# Mutating a minibinder against a Minwuia DUF1499 protein

The starting design is a 64-residue minibinder that lays two helices and their connecting loop against a DUF1499 domain-containing protein from Minwuia.

Target: MIDFATFELNRKPNQFLLAPDGLCQNATPHERAPSFDLPADMLINRFRTVALAEPRVRVLEDERRRGQMVFVQKSKVFRFPDHVDVLAIEMPEGRSTIAVYSRSRLGYRDFGVNRRRVHDWLAKLEN

Starting binder: QLDEAEEEEEFQEFQKESEQFKENRAYADEEFDEEERELLREAAKRYKRLRRKFARFMRRRLRF

The predicted pose of the binder on its target:
């Protein structure tokens, strides 16, 4: 489980970080996170539901009391593991935002898989 | 006929993931820890098996 405030991105093009401004002190997000019109505890539970509906996904770590979880998704043919860290963050007026870090456990290039995963899962989260 | 369509889809997924597998092998030496190396060894066994499976498919479908 990473610490979003302090972790560093590796130098490989096999990762994607989406986060709100000001959270990541030692990493530059690839994309700015949206906000949501629901509390953070509901957001993380909704994210879990979306993630577990995807094929070959399992929960690796569950720290929902702190608003954070880790998932793994394995590729279909070679079973390569990609890890997904999610942190749900409270905002004023019962709103929330999110940080999501998706990366390949192995290799150099992910051929866009991690970026595509984050976008797809967030799209399903907003519906 | 249904089996052939499913085999074609399976072969396309194999080709797609094989590019990532080949890059992972190229980067295996001093870049990976022991757990990562074990995952790659397991993938290599799957690659070898699947390559043999699809070699006959390739010969029949291409131009031999």
């Amino acid at each position: 489980m990473i610490d979003f405030a302090t972790f560093e991105l590796n130098r490989k093009p096999n990762q994607f970080l989406l986060a709100p401004d000001g959270l990541c002190q030692n990493a530059t997000p690839h994309e700015r996170a949206p906000s949501f019109d629901l509390p953070a505890d509901m957001l993380i539970n909704r994210f879990r539901t979306v993630a577990l509906a995807e094929p070959r996904v399992r929960v690796l770590e569950d720290e929902r009391r702190r608003g954070q979880m880790v998932f793994v998704q394995k590729s279909k043919v070679f079973r390569f593991p990609d890890h997904v860290d999610v942190l749900a963050i409270e905002m004023p007026e019962g709103r929330s935002t999110i940080a999501v870090y998706s990366r390949s456990r192995l290799g150099y290039r992910d051929f866009g898989v991690n970026r595509r995963r984050v976008h797809d899962w967030l799209a399903k989260l907003e519906n | 006929q249904l089996d052939e369509a499913e085999e074609e889809e399976e072969f396309q997924e194999f080709q797609k993931e094989s590019e990532q597998f080949k890059e992972n092998r190229a980067y295996a030496d001093e870049e990976f820890d022991e757990e990562e190396r074990e995952l790659l060894r397991e993938a290599a066994k799957r690659y070898k098996r699947l390559r043999r499976k699809f070699a006959r498919f390739m010969r029949r479908r291409l131009r031999f």

The binder's F14, F21, A43 and Y47 gather around target F78, while E17 hydrogen-bonds to target S75 and the backbone of K76, V77 and F78. Nearby, binder E23 pairs with target R109, and D33, E35 and E36 with target R105. All mutations are in the binder, and residues numbered above 64 belong to the target.

Every structure here is a prediction, and each mutation's effect is inferred from computation rather than measured.

## E9D, E36Q and L39I

Problem: How does the starting design respond to E9D, E36Q and L39I?

Solution: The variant ranks far higher and becomes the running best. Q36 trades a salt bridge with target R105 for a hydrogen bond to its backbone. I39 keeps leucine's contacts with P81 and L106 and adds F80, suggesting that its branched shape suits this hydrophobic patch. Position 9 has no steady contact either way. Elsewhere, binder Q20 gains a hydrogen bond to the R109 backbone. No single mutation can be credited.

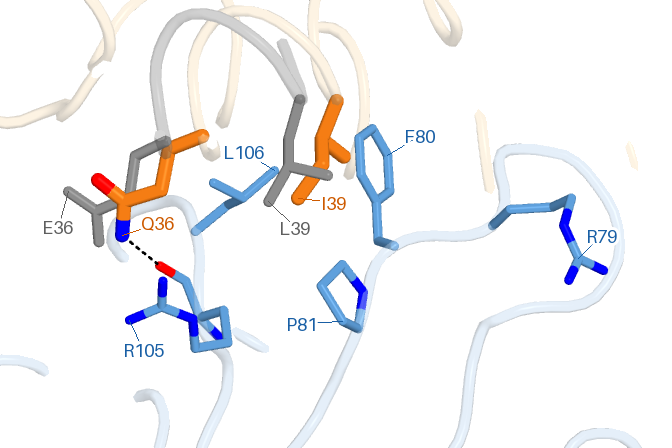
L39I and E36Q near target F80, P81, R105 and L106, with old side chains gray, new ones orange and target residues blue. Dashes in these pictures mark polar contacts in a single prediction; only those that persist from model to model count as bonds in the text.

## F32R, R46M, Y47K and L50R

Problem: What follows from combining F32R, R46M, Y47K and L50R?

Solution: The ranking barely moves, so the running best stays. R32 loses the contact with target L106. M46 gives up a hydrogen bond to the V77 backbone but removes a positive charge near R79. K47 still touches F78, and R50 now lies against V77 and F78. Gains and losses may cancel.

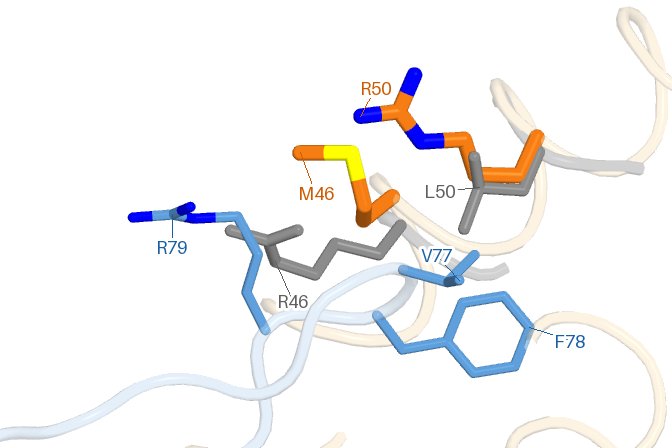
R46M and L50R beside target V77, F78 and R79, with the old binder laid onto the new pose.

## E13D and Y47H

Problem: Do E13D and Y47H change the ranking?

Solution: The variant ranks about level and is not kept. The shorter D13 preserves the salt bridge to target K76, and H47 meets F78 as tyrosine does. Both retain their roles, which probably explains the tie.

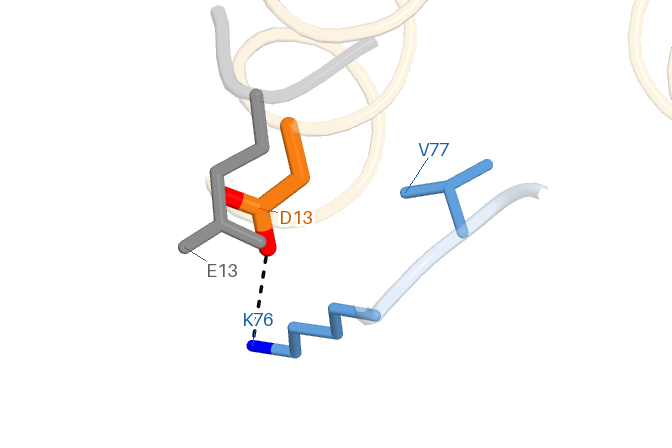
E13D next to target K76 and V77.

## E23K, F32L and Y47F

Problem: How do E23K, F32L and Y47F fare together?

Solution: They are computed to be strongly unfavorable. K23 loses the salt bridge with target R109 and touches F111 instead. L32 loses L106, F47 keeps F78, and binder E13 parts from K76. Reversing the charge beside R109 is a plausible cause, since position 32 loses the same contact without an overall penalty in the F32R variant.

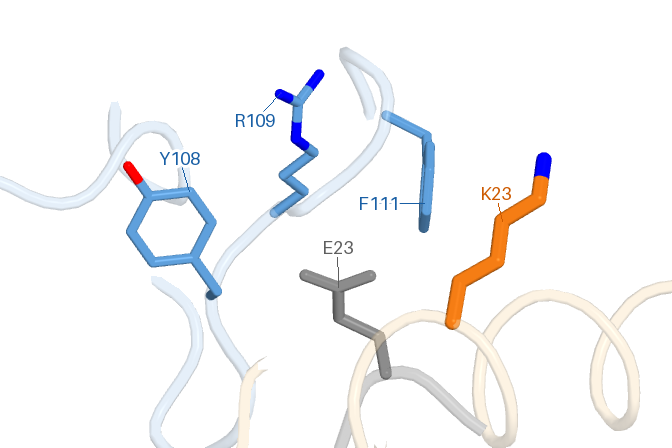
E23K among target Y108, R109 and F111.

## E19Y and Q20F

Problem: What happens with the aromatic pair E19Y and Q20F?

Solution: This variant ranks far lower. F20 still touches target F80, but loses F111 and the hydrogen bond to the R109 backbone, which its ring cannot make. Y19 finds no steady partner, where glutamate grazes F111. Position 20 may need a polar tip.

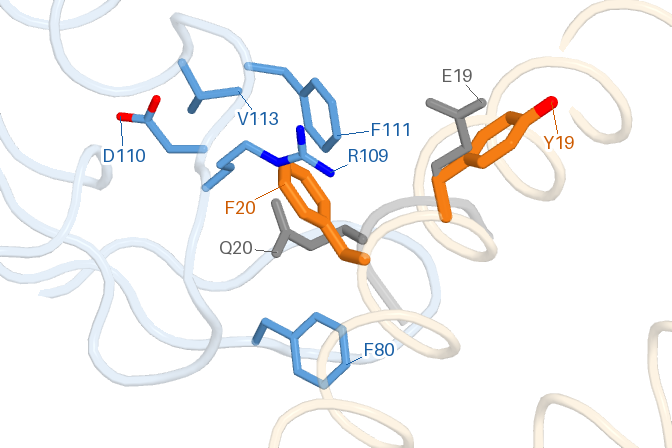
Q20F and E19Y near target F80, R109 and F111.

## E17K, F21L and R46M

Problem: Where does a variant with E17K, F21L and R46M rank?

Solution: Far lower, and the model cannot place it reliably. In the running best, E17 accepts hydrogen bonds from the target's S75–F78 stretch, a job lysine's tip cannot do, and F21 lies against F78 and F80. Either loss could matter. R46M is less suspect, having appeared in a level variant.

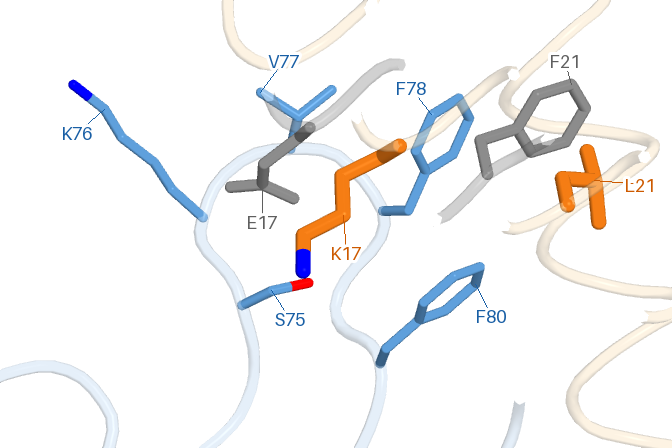
E17K and F21L by target S75, K76, V77, F78 and F80.

## F21I, E35R, L40M and Y47F

Problem: What is the effect of F21I, E35R, L40M and Y47F?

Solution: The set is computed to be very unfavorable, and the binder's position becomes uncertain. It removes the ring that meets target F78 and F80, and turns E35, a partner of R105, into a like charge. Both are plausible costs. L40 has no steady contact to lose, and F47 sheds only a hydroxyl from a ring touching F78.

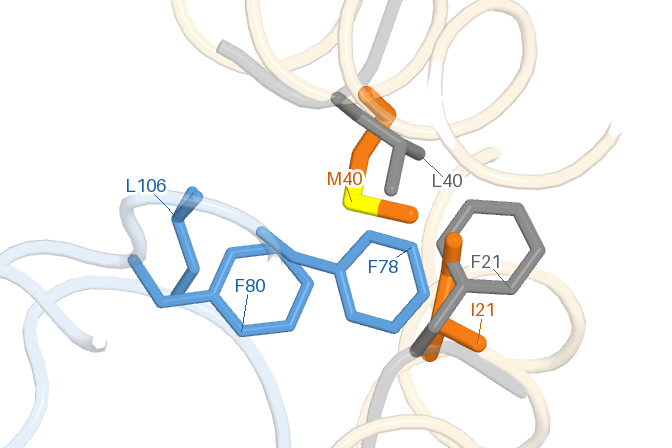
F21I and L40M near target F78, F80 and L106.

## S18L and E19P

Problem: How does helix 1 take S18L and E19P?

Solution: The variant ranks higher and is the new running best. P19 rests against target F111, which glutamate only brushes, while L18, like serine, hardly reaches F78. Proline often disrupts helices, but here its nonpolar ring may suit the aromatic neighbor. The two effects are not separated.

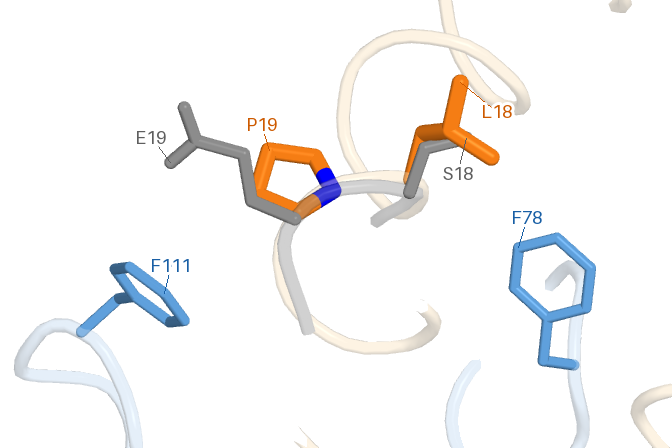
E19P and S18L beside target F111 and F78.

## E13P, E17K, I39L and L50A

Problem: What do E13P, E17K, I39L and L50A do?

Solution: They rank far below the running best, with no trustworthy arrangement of the complex. The acid paired with target K76 goes, as does the carboxylate holding S75–F78, and the new proline may distort helix 1. I39L restores the original residue beside P81 and L106, while L50A trims one that only skims V77.

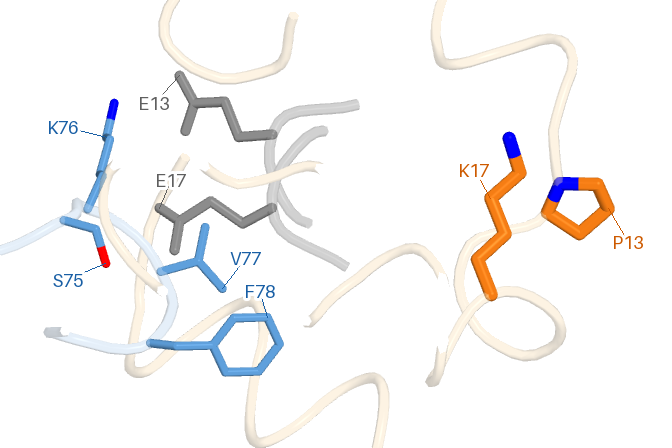
E17K and E13P at target S75–F78, with the variant laid onto the earlier design's pose.

## F21V and R46A

Problem: How do the smaller side chains of F21V and R46A compare?

Solution: The pair ranks lower. V21 still touches target F78 and F80, but offers less surface than phenylalanine. A46 keeps F78 and loses R79, along with the like-charge pairing. Binder E35 also loses its salt bridge to R105. Thinner packing is a reasonable explanation, consistent with the leucine and isoleucine variants at 21.

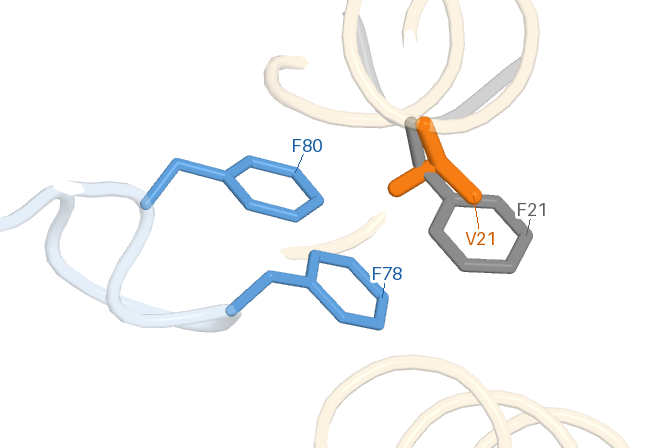
F21V against target F78 and F80.

## E13K, E17R and E35M

Problem: What comes of replacing three glutamates through E13K, E17R and E35M?

Solution: The computed effect is strongly unfavorable, and no dependable pose emerges. The original acids engage target K76, the S75–F78 stretch and R105, respectively. Removing them, and adding positive charges near K76, probably works against this basic surface.

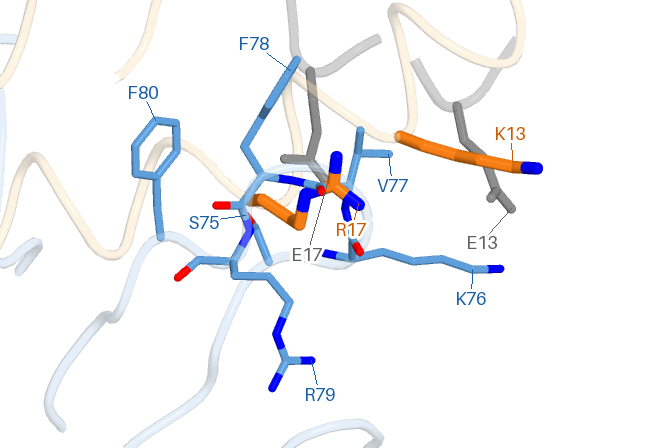
E17R and E13K along target S75–F80, with the variant laid onto the earlier design's pose.

## E13S, Q20L, E31D and A43D

Problem: How does the combination E13S, Q20L, E31D and A43D rank?

Solution: It ranks much lower. S13 loses the salt bridge to target K76, though binder D9 picks one up. L20 touches F80, D110 and F111 but cannot hydrogen-bond to R109. D43 loses F78 and puts a charge against F80, which is likely costly. Position 31 makes no steady contact before or after.

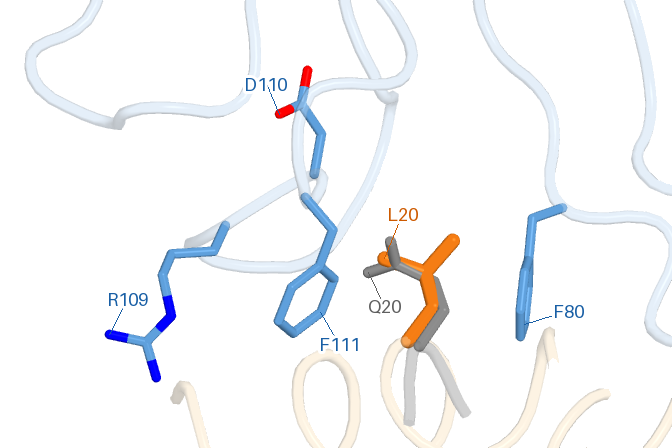
Q20L near target F80, R109, D110 and F111.

## E13L and E17R

Problem: What results from E13L with E17R?

Solution: The variant falls far lower in the ranking. R17 still lies against target V77 and F78, but all of glutamate's hydrogen bonds there disappear. L13 touches K76 and V77 without a salt bridge. Packing apparently cannot replace these polar interactions.

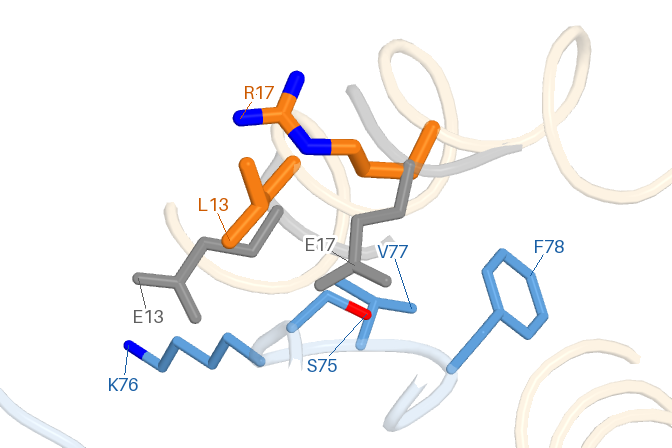
E17R and E13L beside target S75, K76, V77 and F78.

## E7M, E10L, Q20R and Y27L

Problem: How do E7M, E10L, Q20R and Y27L affect the design?

Solution: They are computed to be favorable, and this variant becomes the running best. R20 keeps target F80 and F111, and exchanges the R109 backbone bond for a salt bridge with D82 and a hydrogen bond to S104. Its long chain and charged tip seem well matched to this site, although Q20R is not tested alone. L27 retains G107 and Y108 but loses target K12. L10 just grazes V77, and M7 has no steady contact.

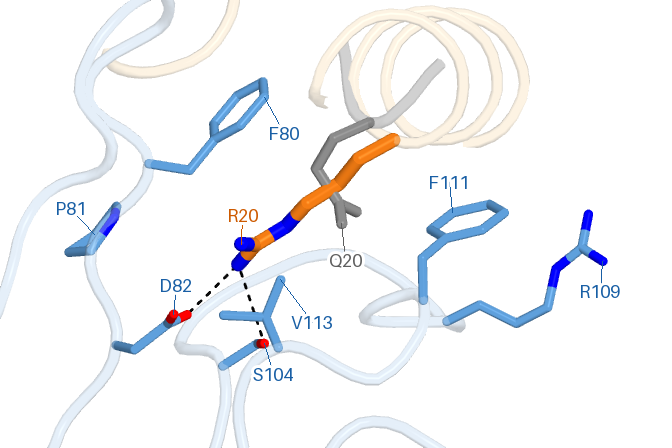
Q20R among target F80, D82, S104 and F111.

## F32N and Q36R

Problem: What difference do F32N and Q36R make?

Solution: The ranking is essentially unchanged, and the running best stands. N32 loses target L106 and G107. R36 keeps the L106 contact and the R105 backbone bond, while bringing a like charge near R105. The contacts do not explain why this costs so little.

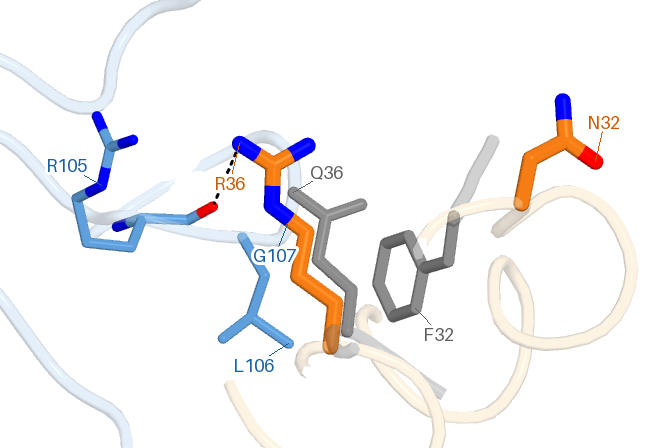
Q36R and F32N near target R105, L106 and G107.

## L18I, N24D, A43K and R46K

Problem: How does a variant carrying L18I, N24D, A43K and R46K do?

Solution: It ranks lower. D24 leaves target F80 for G107 and a hydrogen bond to the Y108 backbone. K43 puts a long, charged side chain against F78 and F80, and binder F21 loses F80. I18 loses a marginal F78 contact, while K46 preserves the V77 backbone bond. Disturbed packing around F80 may be responsible.

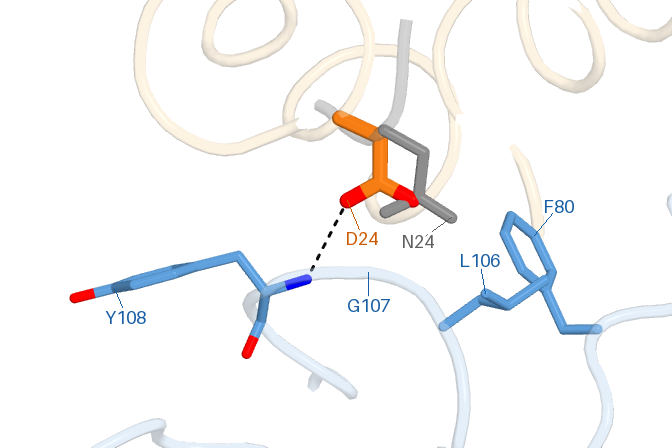
N24D near target F80, L106, G107 and Y108.

## The final design

The overall best ranks far higher than the start and has a confidently predicted interface. It carries E7M, E9D, E10L, S18L, E19P, Q20R, Y27L, E36Q and L39I.

Final binder: QLDEAEMEDLFQEFQKELPRFKENRALADEEFDEEQREILREAAKRYKRLRRKFARFMRRRLRF

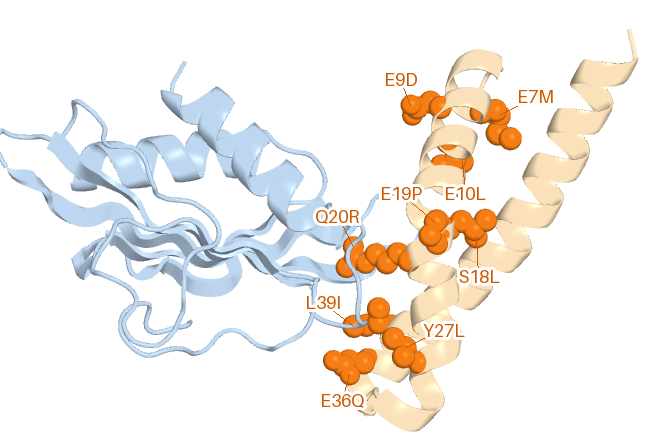
The final complex, with the target pale blue, the binder pale orange and side chains that differ from the start as orange spheres.

## What this target wants

The predictions favor nonpolar cover for target F78, F80, P81 and L106: aromatic F21, small A43 and branched I39, supported by F14 and L40. Binder P19 adds a contact with F111.

They also favor specific polar partners: E17 for target S75 and the following backbone, E23 for R109, R20 for D82 and S104, and a donor at 36 for the R105 backbone. An acid at 13 may help, though it has no steady contact in the final model. Positions 32 and 47 appear more tolerant.

The changes to avoid, according to these predictions, are positive charges at 17 or 23, smaller aliphatic residues at 21, purely hydrophobic residues at 20 and charges at 43. Each is tested only alongside other mutations, so its individual cost remains an inference.